# Mutations in a nanobody modelled against a DUF6922 protein

The starting design was a nanobody (VHH) lying against a patch of helices and loops on a DUF6922 domain-containing protein from Capnocytophaga canis, possibly a single domain of it. All structures and binding changes were computed, not measured, with a model scoring each predicted interface.

Target: MNKDYQIVDFFPNWMFWEYDVSKLSFKEDKKLIIERVLNHSTLENLPQNIAILERLYNKKYITKVAVNSKSIYGNENIEFIALRYNVSPKKFYRYINQFYE

Starting design: QVQLVESGGGSVQAGGSLRLSCVASGDTSNIVLWGWFRQAPGKEREGVAALNVKSFRTYYADSVKGRFTVSLDNAKNTVYLQMNSLKPEDTALYYCAAYLESSGSATRYSDTIYWGQGTQVTVSA

Modelled complex:
Amino acid sequence: MNKDYQIVDFFPNWMFWEYDVSKLSFKEDKKLIIERVLNHSTLENLPQNIAILERLYNKKYITKVAVNSKSIYGNENIEFIALRYNVSPKKFYRYINQFYE
Amino acid sequence: QVQLVESGGGSVQAGGSLRLSCVASGDTSNIVLWGWFRQAPGKEREGVAALNVKSFRTYYADSVKGRFTVSLDNAKNTVYLQMNSLKPEDTALYYCAAYLESSGSATRYSDTIYWGQGTQVTVSA
Repeated sequence: MNKDYQIVDFFPNWMFWEYDVSKLSFKEDKKLIIERVLNHSTLENLPQNIAILERLYNKKYITKVAVNSKSIYGNENIEFIALRYNVSPKKFYRYINQFYE
Repeated sequence: QVQLVESGGGSVQAGGSLRLSCVASGDTSNIVLWGWFRQAPGKEREGVAALNVKSFRTYYADSVKGRFTVSLDNAKNTVYLQMNSLKPEDTALYYCAAYLESSGSATRYSDTIYWGQGTQVTVSA
């Protein structure tokens, strides 16, 4: 069965800078983990990090967290996430509409 | 190895302002996140503000949003904390912290965190 995995087995601790990452639980803190990885990833690392999240969590749950979060910033990240999960970028709280016509 | 030295602490009355500085020396090229924590007597240390040195995105504790600003001067290898509208509850020892990027392990991140010695901020009513 699953070993005692820690955040640092998958993600850098600076994404969770204000927490003691050894005390975070993949089960109990899954909303936080998804939000931080989606928000703090560079666009270059985001596909790899999303692939890791999808091995940890259900795709529908990741989508639900993403569109309901007020903590995911950056149009480039948001556009990638939206495309990946087939939702409109406009459903994201922090999306800045760049097209007026 | 990275060494961090804070300065700029002091005593001010409520409503006042202070600017903290943190100068980094040593092998600083791998710093990825750089910021500030604080600890009041009898309380746990808490995160205050941080800056990603590559993206320049900033992050703040809810208690300081709108009042504190973290910024970076790459030429001086210095991170700042501008503290405005200070309150007595901001009284604490303020620490600079730097998170270094892991060097390429495929199986586990081994992030390193360096801490400064702290600089005291005291806000009187």

Residues are numbered sequentially along each chain, not by an antibody scheme. The target's Trp14 and Trp17 lay among side chains from all three CDRs and the framework. On one side, CDR2 hydrogen-bonded to target Asn39 and His40; on the other, CDR3 ran along the target's segment from Gln6 to Asn13. Each variant was made from, and compared with, the best design so far, called the incumbent.

## Asn52Trp + Arg108Met

Asn52 in CDR2 only grazed target Trp14. Arg108 in CDR3 formed a salt bridge with target Asp9, hydrogen-bonded to Gln6 and rested on Val8. The double mutant ranked worse and could not be placed confidently on the target. Added bulk at 52 or lost charge at 108 might have been responsible.

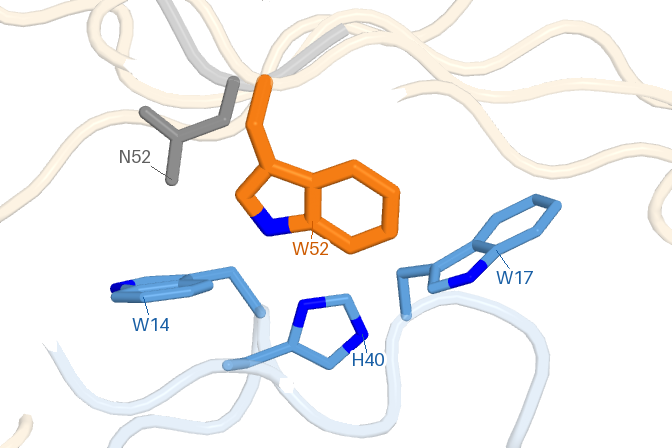
Asn52Trp near target Trp14, Trp17 and His40, with the old side chain gray, the new one orange and target residues blue. Only one of the repeated predictions is pictured each time, with dashes for its possible hydrogen bonds; a bond that most other predictions lack is treated as absent in the text.

## Tyr99Thr

Tyr99 in CDR3 lay against target Asn13, Trp14 and Trp17 and hydrogen-bonded to the Trp17 backbone. Threonine brought a large predicted loss, with no reliable pose. Although it keeps a hydroxyl, it is probably too short to replace a ring spanning both tryptophans.

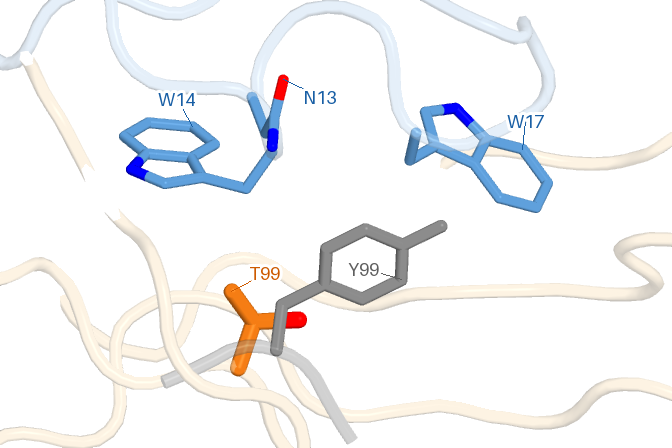
Tyr99Thr with target Asn13, Trp14 and Trp17.

## Tyr99Leu + Arg108Gly

This variant exchanged the same tyrosine for leucine and removed the arginine side chain that reached target Gln6, Val8 and Asp9. It ranked far worse, and its placement was uncertain. Leucine offers neither a flat ring nor a hydrogen-bond donor in its side chain, though the glycine may have shared the blame.

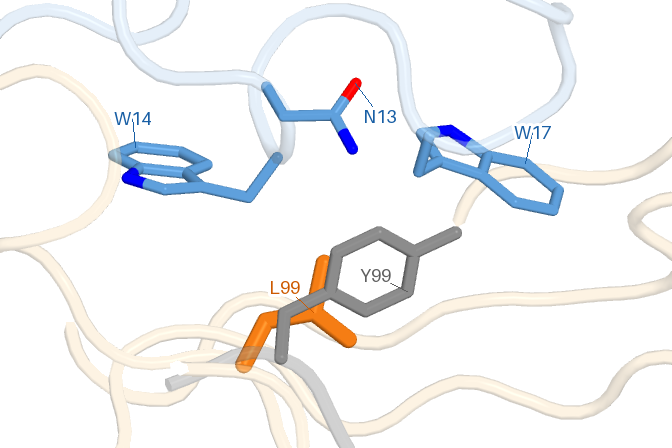
Tyr99Leu with target Asn13, Trp14 and Trp17.

## Ile113Asn

Ile113 in CDR3 made only marginal contact with target Asn13. Predicted binding was weaker with asparagine, despite a new hydrogen bond to Asn13. The contacts did not explain the loss.

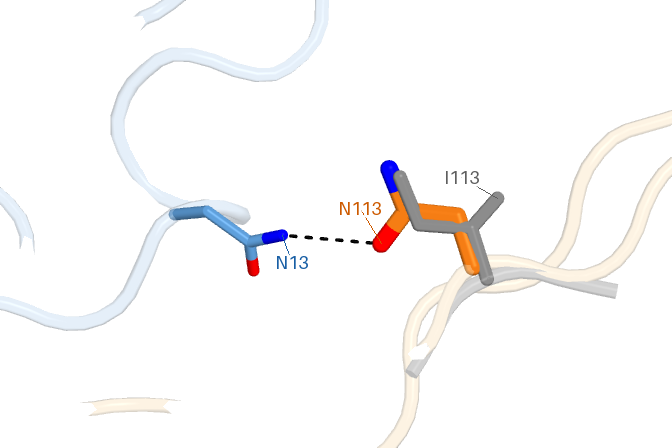
Ile113Asn beside target Asn13.

## Tyr109His

Tyr109 in CDR3 covered target Val8, Phe10, Phe11 and Pro12 and made a backbone-to-backbone hydrogen bond with Val8. Histidine left the ranking about level and was not adopted. It kept the backbone bond and all the packing except that on Val8, while binder Asp111 lost contact with Pro12. A smaller ring apparently sufficed.

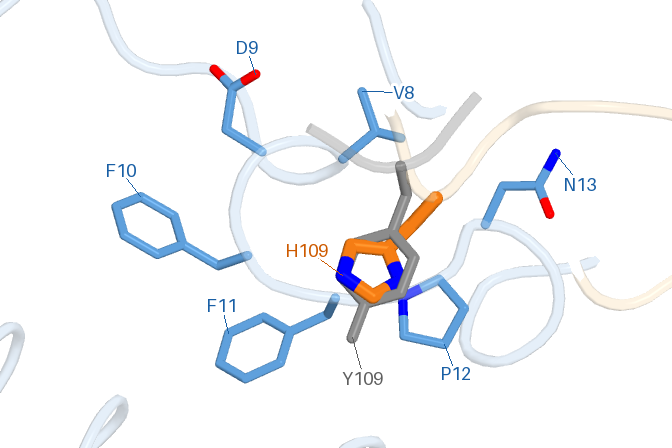
Tyr109His along target Val8 to Asn13.

## Ala50Val

Ala50 in CDR2 sat against target Trp17. The valine variant was inferior by the score. It touched the same tryptophan and gained no partner, so the branched side chain may have crowded an already snug spot.

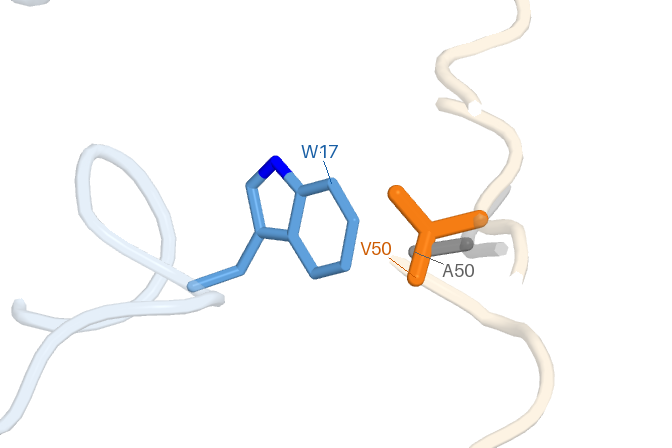
Ala50Val against target Trp17.

## Ile113Tyr

The isoleucine at the fringe of target Asn13 was next changed to tyrosine. This ranked worse and gave no dependable pose, leaving the cause unclear. Since asparagine had also fared worse, isoleucine may have helped to support CDR3 itself.

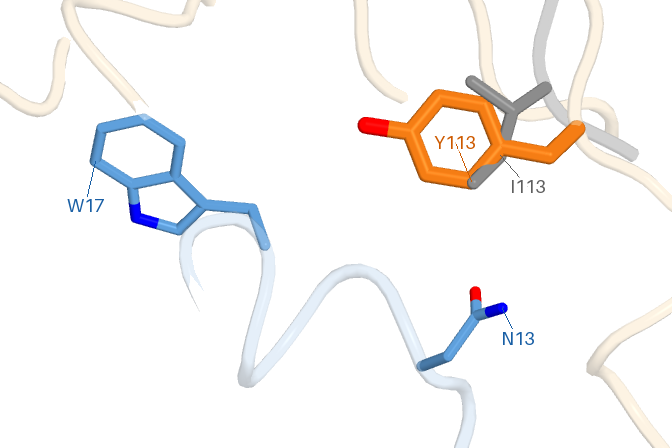
Ile113Tyr near target Asn13 and Trp17.

## Tyr59Gln

Tyr59 in CDR2 packed against target Trp17 and His40 and hydrogen-bonded to the latter. Glutamine produced a predicted gain and was carried forward. It hydrogen-bonded to both residues and packed against Trp17 and Arg36, while binder Asp111 gained a bond to the Trp14 backbone. A flexible amide, able to donate and accept hydrogen bonds, probably suited these polar ring groups better.

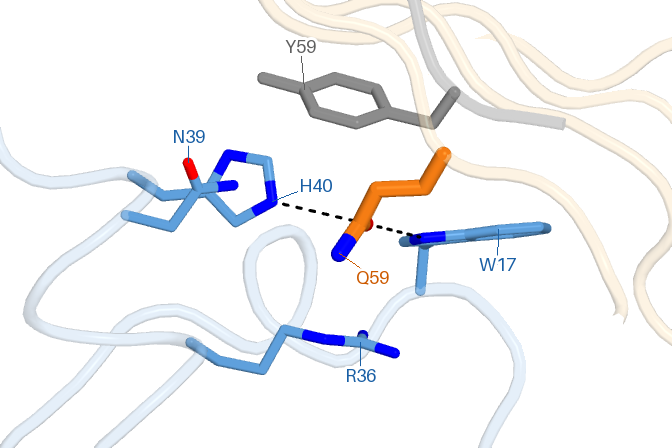
Tyr59Gln among target Trp17, Arg36, Asn39 and His40.

## Leu33Phe + Tyr99Trp

Leu33 in CDR1 and Tyr99 both contacted target Trp14 and Trp17, and Tyr99 also bonded to the Trp17 backbone. Predicted binding was stronger, and the double mutant became the incumbent. Phe33 kept both tryptophan contacts and reached His40; Trp99 also kept both, but hydrogen-bonded to Asn13 instead. Broader aromatic surfaces plausibly fitted the tryptophans more closely, although neither mutation was tested alone.

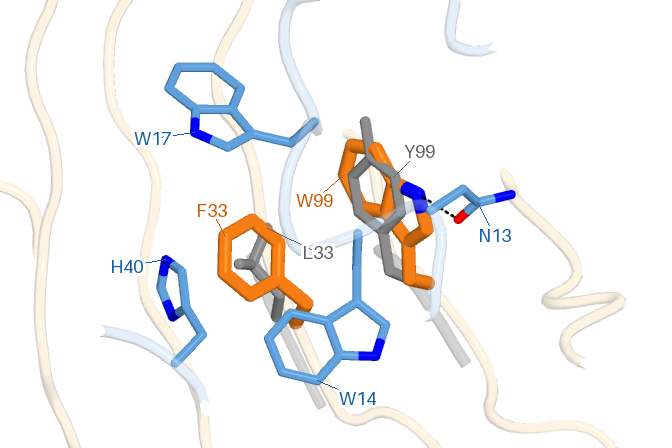
Leu33Phe and Tyr99Trp with target Asn13, Trp14, Trp17 and His40.

## Asn52Asp + Tyr109Phe

In the incumbent, Asn52 hydrogen-bonded to target His40, and Tyr109 lay over Val8, Phe10, Phe11 and Pro12. The pair ranked worse. Asp52 retained the His40 bond, and Phe109 kept the packing and made a backbone bond to Val8. These contacts gave no clear reason, though a partly buried charge at 52 was one possibility.

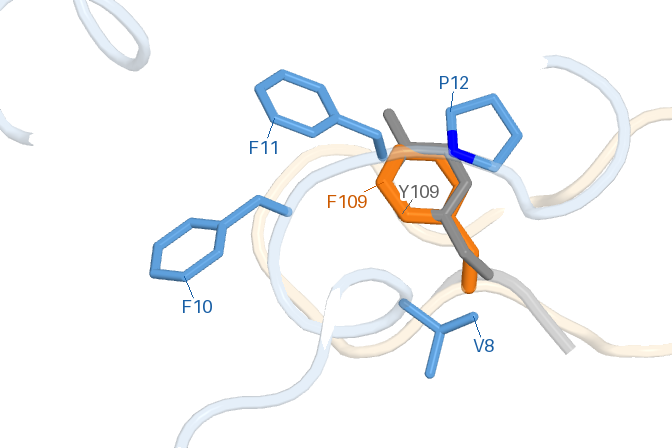
Tyr109Phe over target Val8, Phe10, Phe11 and Pro12.

## Arg57Lys

Arg57 in CDR2 hydrogen-bonded to the backbones of target Asn39 and Tyr73 and leaned on Tyr73. With lysine, predicted binding was far stronger, and the mutation was kept. Lys57 preserved those contacts and added packing and a side-chain hydrogen bond with Asn39. Binder Asn52 now packed against His40, and the Thr58 backbone bonded to Tyr73. The compact ammonium tip probably fitted among the target's oxygen atoms better than the broad guanidinium, letting CDR2 settle closer.

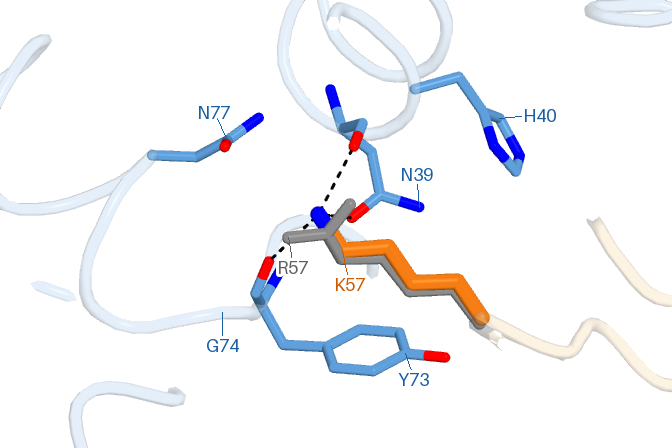
Arg57Lys among target Asn39, His40, Tyr73, Gly74 and Asn77.

## Asp111Asn

Asp111 in CDR3 rested on target Asn13 and hydrogen-bonded to its backbone. The score was essentially unchanged with asparagine, so the incumbent stood. Asn111 still touched Asn13 and bonded to it through its own backbone, suggesting that the charge was dispensable. Binder Val32 lost contact with Trp14, Lys57 its side-chain bond to Asn39, and Arg108 its bond to Gln6.

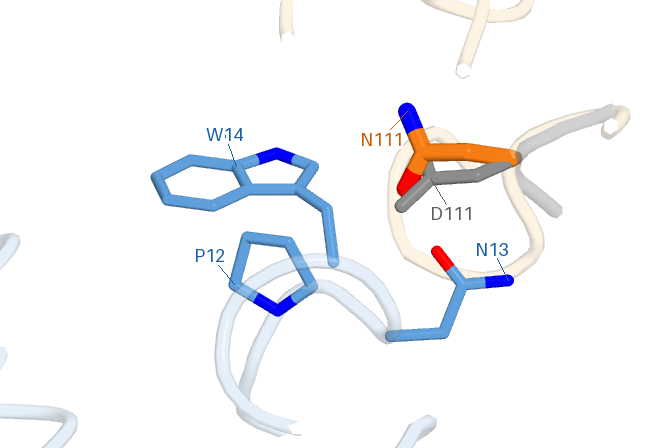
Asp111Asn beside target Pro12, Asn13 and Trp14.

## Lys57Phe

Lys57, with its hydrogen bonds to target Asn39 and Tyr73, was replaced by phenylalanine. A large predicted loss followed. The ring packed against Asn39, His40 and Tyr73 but made no hydrogen bonds; binder Thr58 also lost its bond to Tyr73, and Gln59 its contact with Arg36. Packing apparently could not substitute for a donor here.

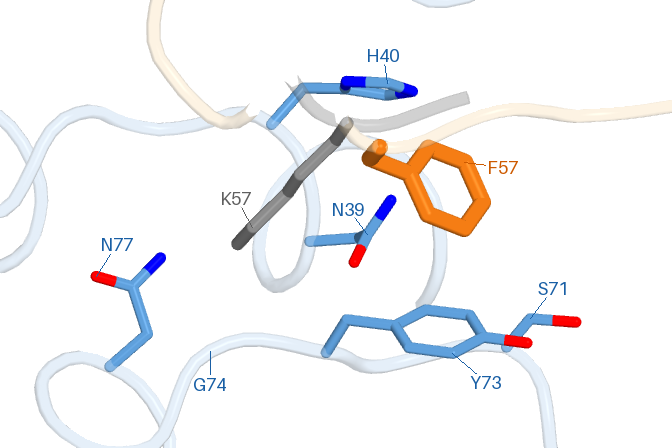
Lys57Phe with target Asn39, His40, Tyr73 and their neighbours.

## Phe33Trp

Phe33 lay against target Trp14 and Trp17. The tryptophan variant was far inferior by the score. Trp33 contacted Trp14 and His40 but no longer Trp17, and binder Asn52 lost its hold on His40. The indole was probably too large for a space that had accommodated leucine and phenylalanine.

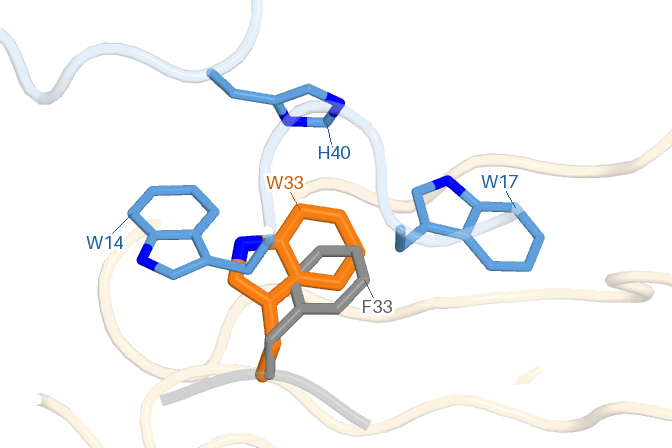
Phe33Trp with target Trp14, Trp17 and His40.

## Asn52Leu + Tyr109Ile

Asn52 touched target Trp14 and His40, hydrogen-bonding to the histidine, while Tyr109 covered Val8 and Phe10 to Pro12 and bonded to the Val8 backbone. Predicted binding was weaker. Leu52 kept the packing without the hydrogen bond, and Ile109 lost Val8 altogether. Binder Lys57 loosened its hold on Asn39, and Gln59 left Arg36. A new salt bridge from binder Lys54 to target Glu44 and a bond from Gln59 to target Glu18 apparently did not compensate. The mutations' separate effects were unresolved.

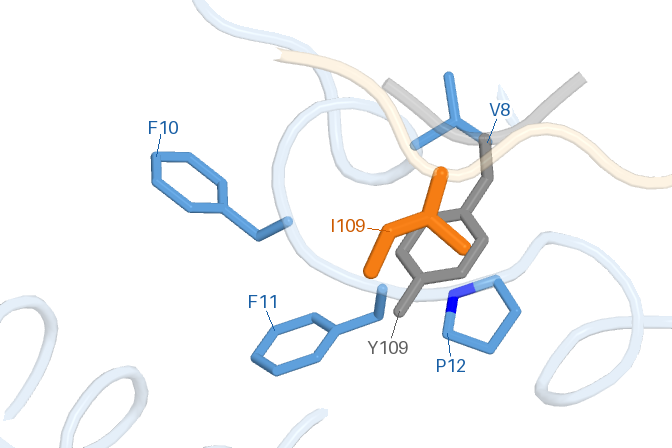
Tyr109Ile with target Val8, Phe10, Phe11 and Pro12.

## Asn52Gln + Arg108His

This variant lengthened the amide contacting target Trp14 and His40 and replaced the arginine engaging Gln6, Val8 and Asp9. It ranked about the same and was not retained. Gln52 added a bond to the His40 backbone, whereas His108 touched only Val8 and Lys57 lost its side-chain bond to Asn39. A gain may have offset a loss, or the Asp9 salt bridge may have mattered little.

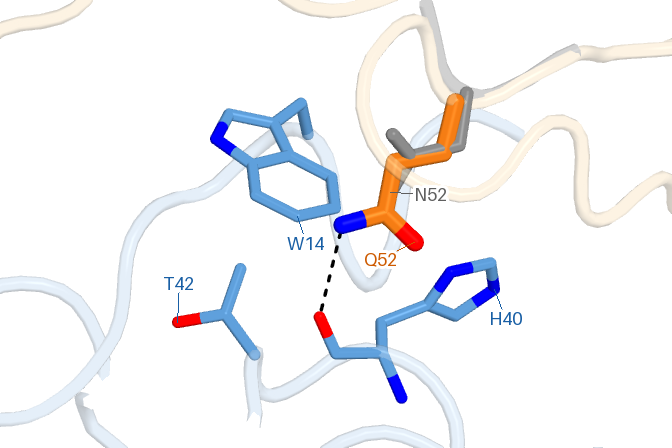
Asn52Gln with target Trp14, His40 and Thr42.

## Thr58Asp

Thr58 in CDR2 hydrogen-bonded through its backbone to target Tyr73. Aspartate gave no appreciable predicted change, and threonine stayed. Asp58 kept that bond and added a side-chain bond to Tyr73, whose benefit may have been cancelled by the cost of shedding water from a carboxylate.

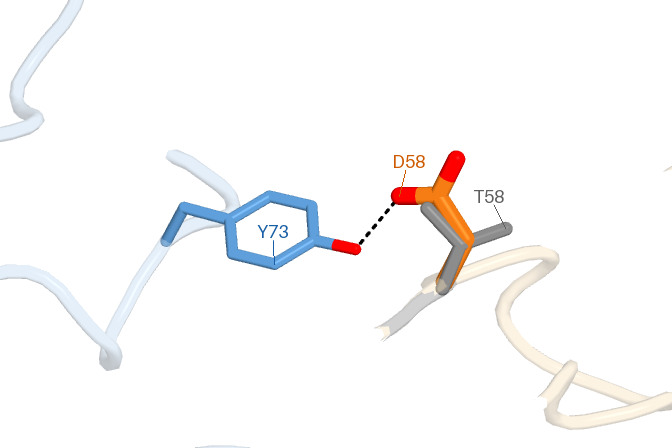
Thr58Asp beside target Tyr73.

## Final design and the target's preferences

The best design carried Leu33Phe + Arg57Lys + Tyr59Gln + Tyr99Trp. It ranked far better than the start, and its interface was predicted with confidence.

Final design: QVQLVESGGGSVQAGGSLRLSCVASGDTSNIVFWGWFRQAPGKEREGVAALNVKSFKTQYADSVKGRFTVSLDNAKNTVYLQMNSLKPEDTALYYCAAWLESSGSATRYSDTIYWGQGTQVTVSA

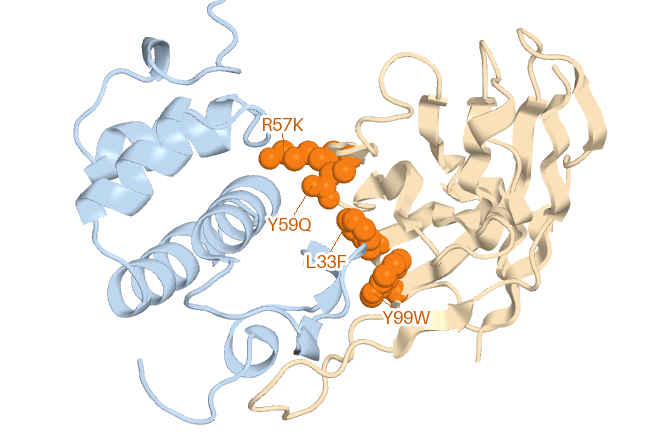
The final complex, with the target pale blue, the binder pale orange and side chains that differ from the start as orange spheres.

The predictions favored an aromatic core around target Trp14 and Trp17: phenylalanine at binder position 33 together with tryptophan at 99, flanked by Val32, Phe37 and a small Ala50. Toward target Asn39, His40 and Tyr73, they favored hydrogen-bonding side chains, above all lysine at 57, with glutamine at 59 and a neutral amide at 52. Along the target's Val8 to Pro12 segment, tyrosine or histidine served at 109. Arg108 and Asp111 completed that edge, although their charges were not shown to be essential.

The clearest things to avoid were a smaller, non-aromatic residue at 99, tryptophan at 33 and a nonpolar ring at 57. The predictions also disfavored enlarging Ala50 and either replacement of Ile113, and an extra hydrogen bond did not by itself ensure a better rank.